Q: The target is a YraN family protein from Paenibacillaceae: MDETKKAGGASRSGGFDRRKRAGREAEEAAAKYLAAQGYAIIERNWRCRTGEIDLIAADGGVLVFVEVRSRRNPSRFGSAVEAFSSAKQAQVRSVASVYLAMSRQQARPVRFDAIAVTFGRDGSVSELRHIPGAF

The starting nanobody, numbered sequentially, is: QVQLQESGGGLVQAGGSLRLSCAASRSRLILIRENWYRQPPGMQRELVATIGSNGRTDYADSVKGRFTISRDRARNTVYLQMNSLKPEDTGVYYCNADYHSRGSYTRILYWGQGTQVTVSS

Backbone model:
Amino acid sequence: MDETKKAGGASRSGGFDRRKRAGREAEEAAAKYLAAQGYAIIERNWRCRTGEIDLIAADGGVLVFVEVRSRRNPSRFGSAVEAFSSAKQAQVRSVASVYLAMSRQQARPVRFDAIAVTFGRDGSVSELRHIPGAF
Amino acid sequence: QVQLQESGGGLVQAGGSLRLSCAASRSRLILIRENWYRQPPGMQRELVATIGSNGRTDYADSVKGRFTISRDRARNTVYLQMNSLKPEDTGVYYCNADYHSRGSYTRILYWGQGTQVTVSS
């Protein structure tokens, strides 16, 4: 399986299941965090032909498109948070434009945020980093 | 990279007391608030107490008058004094801390691993 890469003796099925679970857990953690900060959660995993946005939320009058990443701790080589690629940013902006058009909210101010969730060895969240206006 | 380490949990009889500690590693991040949460068996994690960077405190109704959150800035440690403990206070207690990075709007939330509190009747 191409993008989800799984190697190292673990079954490919087991690896994919773990990654799907981690992704859902990270999105849930991000949604709970944003709600606790007073955001209204509008959509999860909103999809159109060109891609998907992990979360769509409102910070008052501002419509916020949120991309969520997860990492396992204690990955010694993968503990650093990295910026989204230019291609991913363009994809997210494209999907957001479709959403705005379909929901007739083109006049509404928008923001693009990133949330990085790091899980500890016990599977619980050890760090959540929220970067408003990340792209 | 802030690491939070809880300690002070254990087994105690109803009516007893425990003091939980949450030691934080030093950081250049700007502290916004520190919190204690608990997770009772089979239930969702719930907020117990909060202390803001300005020292203001707030408590869940179920613990008001029995629990006190405090901070020792010199030791970079937050405490939860738990008095008049009830079996309903049983659970895993987690601290977390909410930070603001210097020079940006980035918010960073850290969690500890938790410490078990068991209150027997």

A: All structures and binding outcomes here are computed from a model of the interface rather than measured.

Q: The first round is T106S/I108L, in the binder's CDR3 loop. Thr106 packs on the target's Arg129, and Ile108 on its Glu127 and Arg129. Is the target held more firmly?

A: No, far less firmly, the model predicts, and no reliable pose emerges. Both replacements remove a branch next to the backbone, a feature that favors extended strands, but their effects can't be separated.

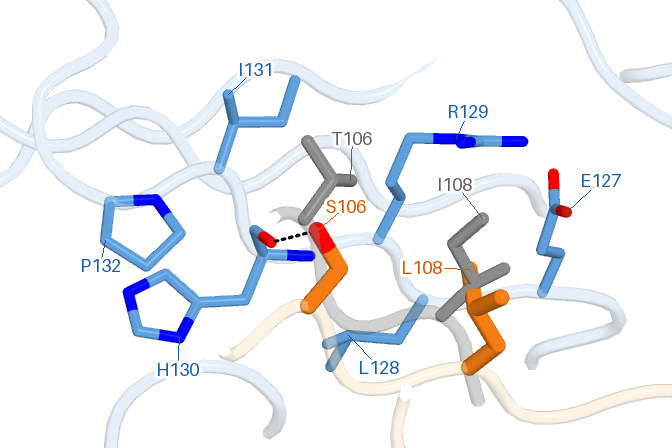
T106S/I108L beside target residues Glu127 to Pro132, with old side chains gray, new ones orange and target residues blue. These views use one predicted model apiece and draw its polar contacts as dashes; the text follows the consensus of the predictions, so the two can differ.

Q: What should T106V/L109Y do to binding? Thr106 rests on target Arg129, and binder Leu109 makes a backbone hydrogen bond with target Leu128.

A: Probably weaken it greatly, leaving no convincing pose. Valine drops threonine's hydroxyl, and tyrosine may be too bulky for the backbones to stay paired.

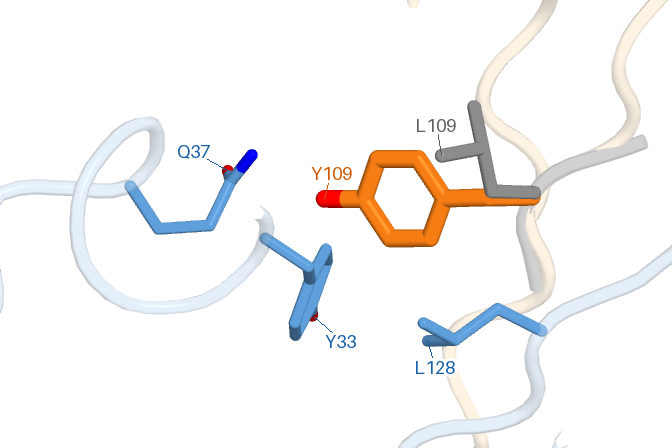
L109Y with target Tyr33, Gln37 and Leu128.

Q: Binder Tyr105 packs on target Pro132. Should Y105R bind worse than the running best?

A: No, it should bind far better, and it becomes the running best. Arg105 still lies against Pro132, presumably using its hydrocarbon stem, while binder Tyr110 loses a hydrogen bond to target Glu127. These contacts don't explain the gain.

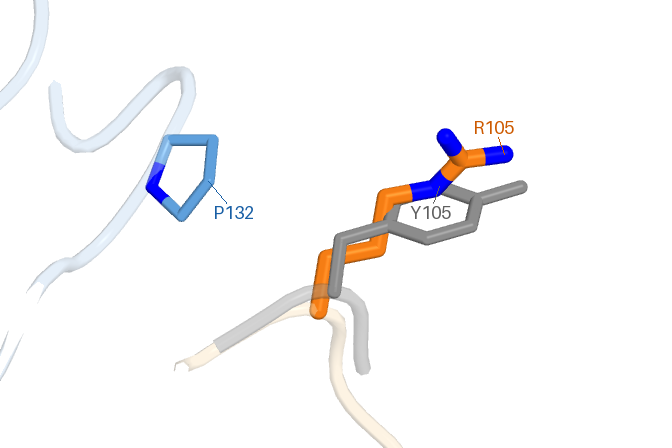
Y105R with target Pro132.

Q: Does N96G/T106V/I108T tighten the hold? In CDR3, Asn96 has no steady target contact, Thr106 now touches target Arg129 and Ile131, and Ile108 touches Glu127 and Arg129.

A: No, the predicted hold is much looser, with no dependable pose. Glycine could slacken the loop's base, and threonine offers less hydrophobic surface than isoleucine, though any of the three could be responsible.

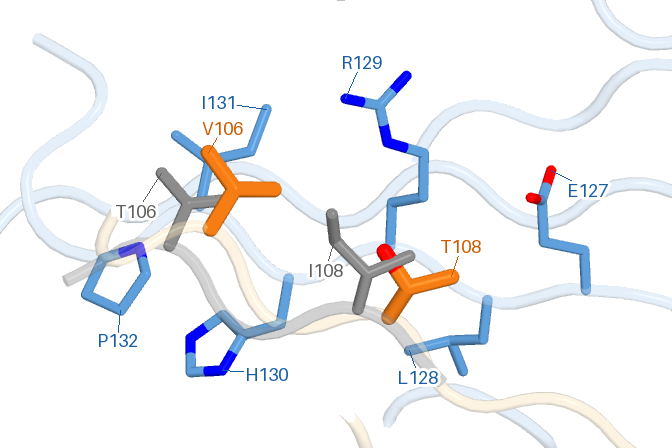
T106V/I108T with target Glu127 to Pro132.

Q: What do you expect from R33I/L109I? Binder Arg33, in CDR1, grazes target Gln37. Leu109 packs on target Tyr33 and pairs with the Leu128 backbone.

A: Probably much weaker binding, as the model can't place the binder with confidence. Isoleucine can't offer Gln37 a side-chain hydrogen bond, and at 109 its different branching may fit poorly against Tyr33.

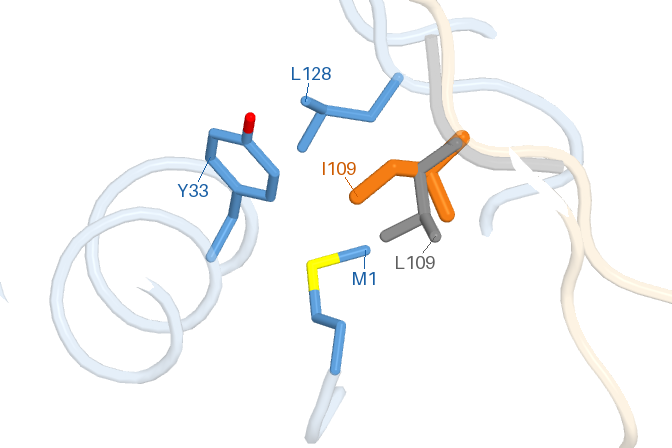
L109I laid onto the earlier pose, with target Tyr33 and Leu128.

Q: Thr106 sits on target Arg129 and Ile131, and Tyr110 on Glu127. Is T106S/Y110E likely to bind worse?

A: Yes, far worse in the prediction, with no trustworthy pose. Glutamate would put a negative charge beside Glu127, so repulsion is plausible, although this round doesn't isolate it.

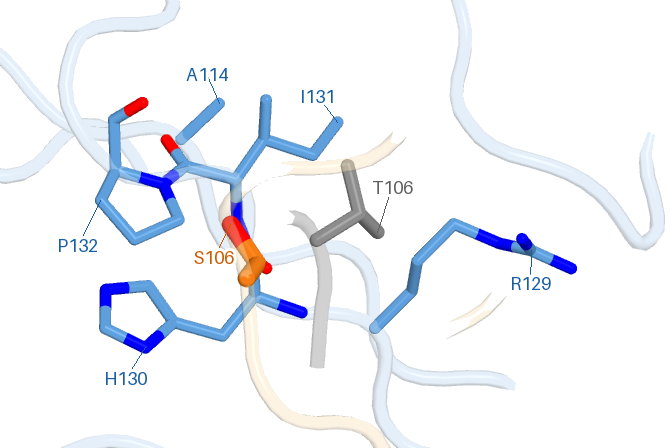
T106S laid onto the earlier pose, with target Arg129, His130, Ile131 and Pro132.

Q: Does R105L/R107E give a firmer grip? Binder Arg105 touches target Pro132, while Arg107 hydrogen-bonds to Gln37 and, backbone to backbone, to His130.

A: No, a much weaker one is predicted, and the pose is unresolved. The pair turns two positive side chains into one neutral and one negative, which may suit this surface poorly.

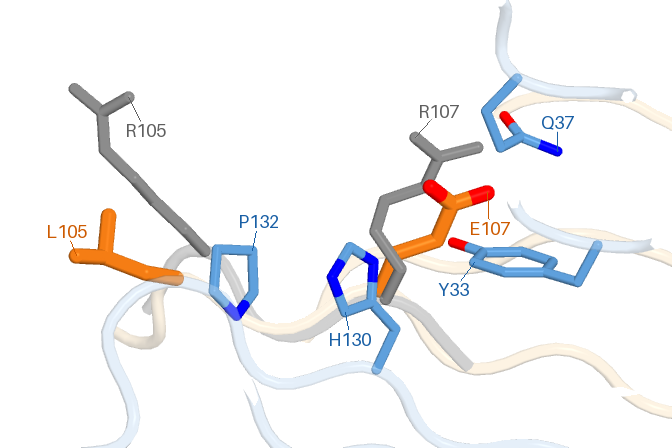
R105L/R107E laid onto the earlier pose, with target Tyr33, Gln37, His130 and Pro132.

Q: Tyr110 packs on target Glu127. What would Y110K do to binding, if anything?

A: Probably next to nothing, so the running best stays. Lys110 keeps the packing and adds a salt bridge to Glu127. An exposed charge pair competes with water, and may only make up for the lost ring.

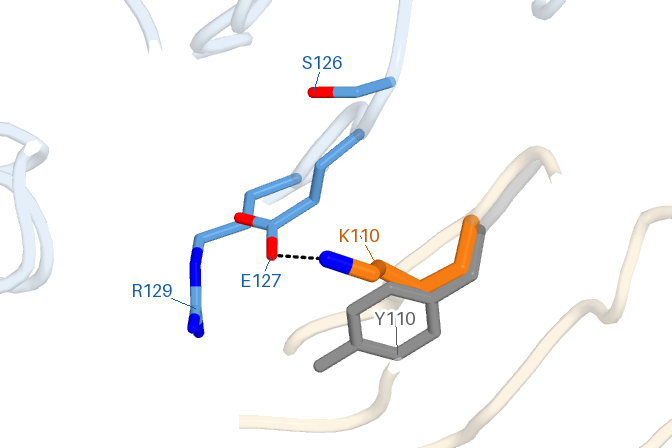
Y110K with target Ser126, Glu127 and Arg129.

Q: Should I108A/Y110R bind worse? Both original residues touch target Glu127, and Ile108 also touches Arg129.

A: Yes, it should bind far worse, and no credible pose appears. Since a positive charge is tolerated at 110, suspicion falls on alanine, which is probably too small to cover the two target side chains. Arginine isn't tested alone, however.

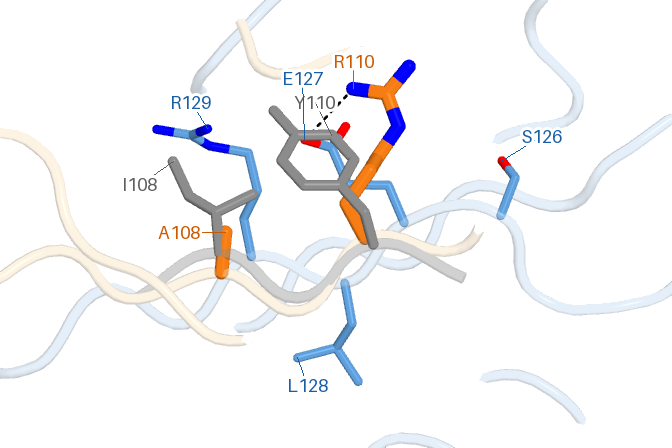
I108A/Y110R with target Ser126 to Arg129.

Q: In CDR3, Asp98 just brushes target Gln37, and Thr106 packs on Arg129 and Ile131. Does D98L/T106S hold the target more firmly?

A: Yes, more firmly by the prediction, and both replacements join the running best. Leu98 lightly touches target Tyr33 and Gln37, and Ser106 skims Arg129 through Pro132. Binder Arg33 now hydrogen-bonds to Gln37, while Arg107 no longer does. Removing aspartate's charge may free Arg33 for that role, but neither replacement can take sole credit. Serine can evidently work at 106, which casts suspicion on its earlier partners, I108L and Y110E.

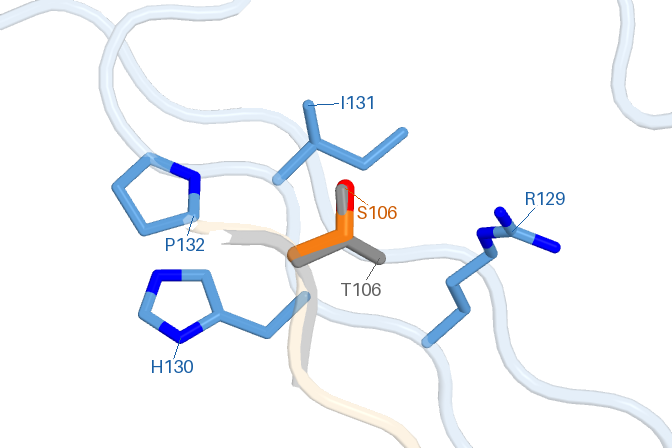
T106S with target Arg129, His130, Ile131 and Pro132.

Q: What should I108L/L109D/Y110S do? Ile108 packs on target Glu127 and Arg129, Leu109 pairs with the Leu128 backbone, and Tyr110 lies on Glu127.

A: Probably weaken binding sharply. The modelled binder moves to a different pose, where Leu108 grazes target Ser103 and Gln105, Asp109 packs on target Ile42 and forms a salt bridge with target Arg108, and Ser110 has no steady contact. Reshaping three consecutive side chains likely undoes the original strand pairing, and the new contacts don't compensate.

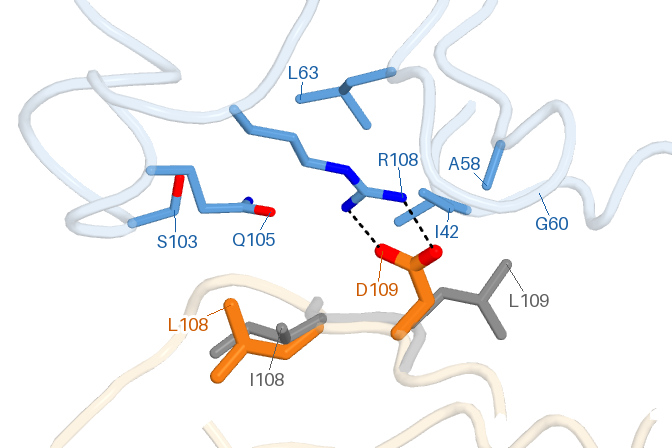
I108L/L109D with the old binder laid onto the new pose, among target Ile42, Ser103, Gln105 and Arg108.

Q: Leu98 makes only light contact with target Tyr33 and Gln37. Is L98R expected to bind worse?

A: Yes, far worse, with no reliable modelled pose. Both aspartate and leucine are accommodated here, so arginine may be too long, or its charge may repel binder Arg33 near Gln37.

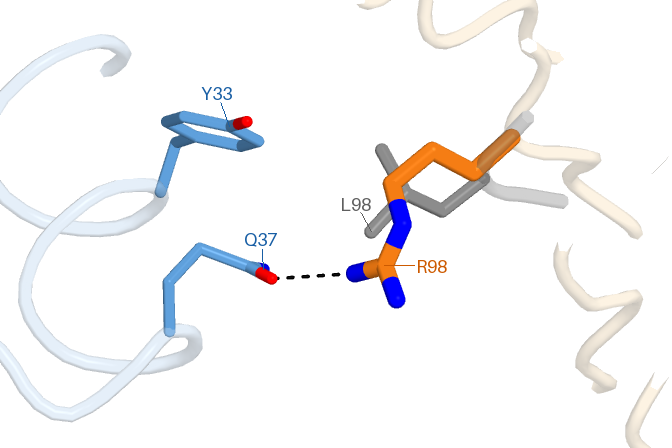
L98R with target Tyr33 and Gln37.

Q: Leu109 pairs with the backbone of target Leu128, and Tyr110 rests on Glu127. Does L109A/Y110A firm up the hold?

A: No, the computed hold is far weaker and the binder finds no settled position. Alanine can make the same backbone bonds, which suggests the pairing also needs side-chain packing from one or both positions.

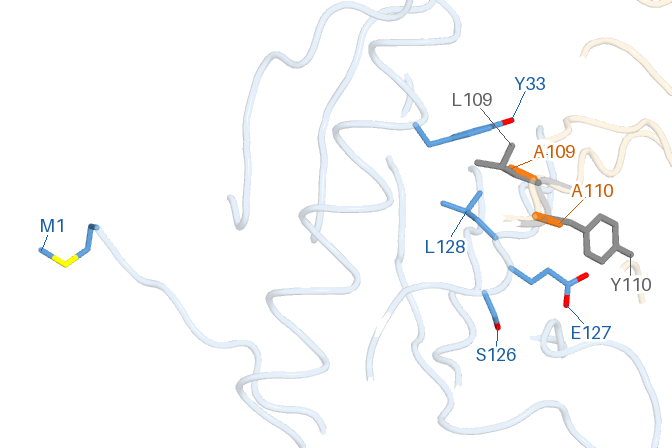
L109A/Y110A with target Tyr33, Ser126, Glu127 and Leu128.

Q: What would you expect of R33K/H100Y/R107Y? Binder Arg33 hydrogen-bonds to target Gln37, His100 in CDR3 has no steady target contact, and Arg107 pairs with the His130 backbone.

A: Probably stronger binding, and all three carry into the running best. Lys33 keeps the Gln37 bond and adds one to the backbone of target Ala36. Tyr107 keeps the His130 pairing and packs on Pro132, which Arg105 gives up, while Tyr100 makes no steady contact. Aromatic rings stack well on proline, so this and lysine's added bond are both plausible contributors.

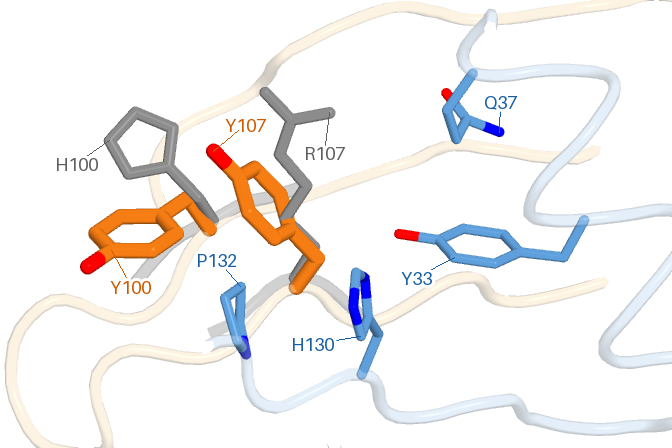
H100Y/R107Y with target Tyr33, Gln37, His130 and Pro132.

Q: Tyr107 pairs with target His130 and packs on Pro132. Should Y107L bind worse than the running best?

A: Yes, it should bind far worse. Leu107 retains the backbone bond but loses Pro132. The ring's packing therefore seems important, at least now that Arg105 no longer covers that proline.

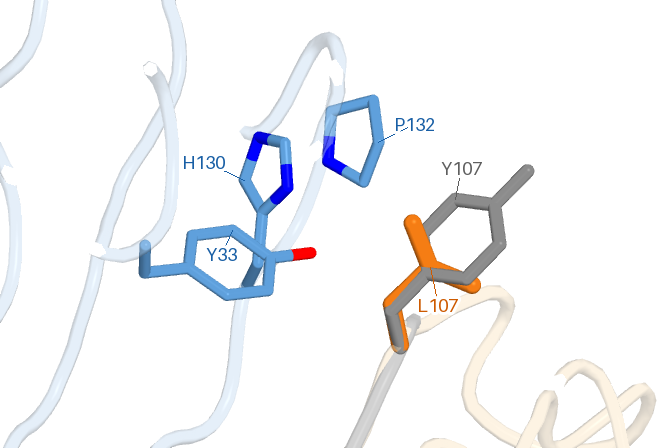
Y107L with target Tyr33, His130 and Pro132.

Q: Which design is best overall?

A: The one carrying R33K/D98L/H100Y/Y105R/T106S/R107Y, which has a confidently modelled interface and is predicted to bind far better than the start: QVQLQESGGGLVQAGGSLRLSCAASRSRLILIKENWYRQPPGMQRELVATIGSNGRTDYADSVKGRFTISRDRARNTVYLQMNSLKPEDTGVYYCNALYYSRGSRSYILYWGQGTQVTVSS

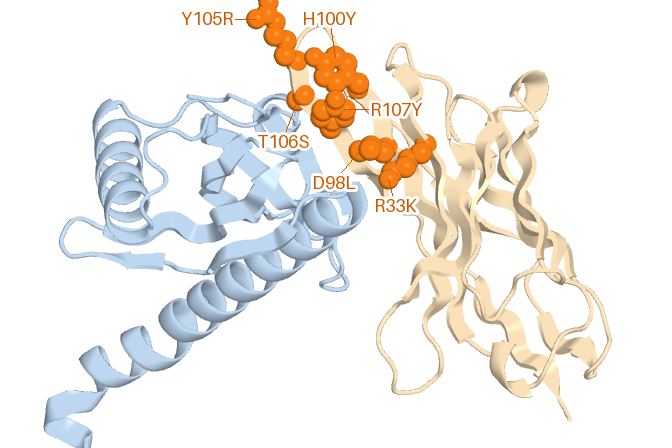
The final complex, with the target pale blue, the binder pale orange and side chains that differ from the start as orange spheres.

Q: What does this target want from a binder?

A: The predictions favor an extended segment paired with the target's strand, with backbone bonds from binder Tyr107 to His130, Leu109 to Leu128, and framework Trp111 to Ser126. Trp111 also packs on target Val125 and Ser126, though it is never varied.

Along that segment, they favor an aromatic ring at 107 against Pro132, isoleucine at 108 across Glu127 and Arg129, leucine at 109, and tyrosine or lysine at 110 against Glu127. Small, polar Ser106 suits the final design, hydrogen-bonding to Arg129 and packing on it and Ile131. Arginine is preferred to tyrosine at 105, for unclear reasons. Beside the target's helix, they favor a hydrogen-bond donor such as Lys33 reaching Ala36 and Gln37, with leucine at 98.

The clearest things to avoid are arginine at 98 and leucine at 107. Every variant that alters Ile108 or Leu109, or puts an acidic residue at 107 or 110, is also predicted to bind far worse, although each carries other replacements that may share the blame.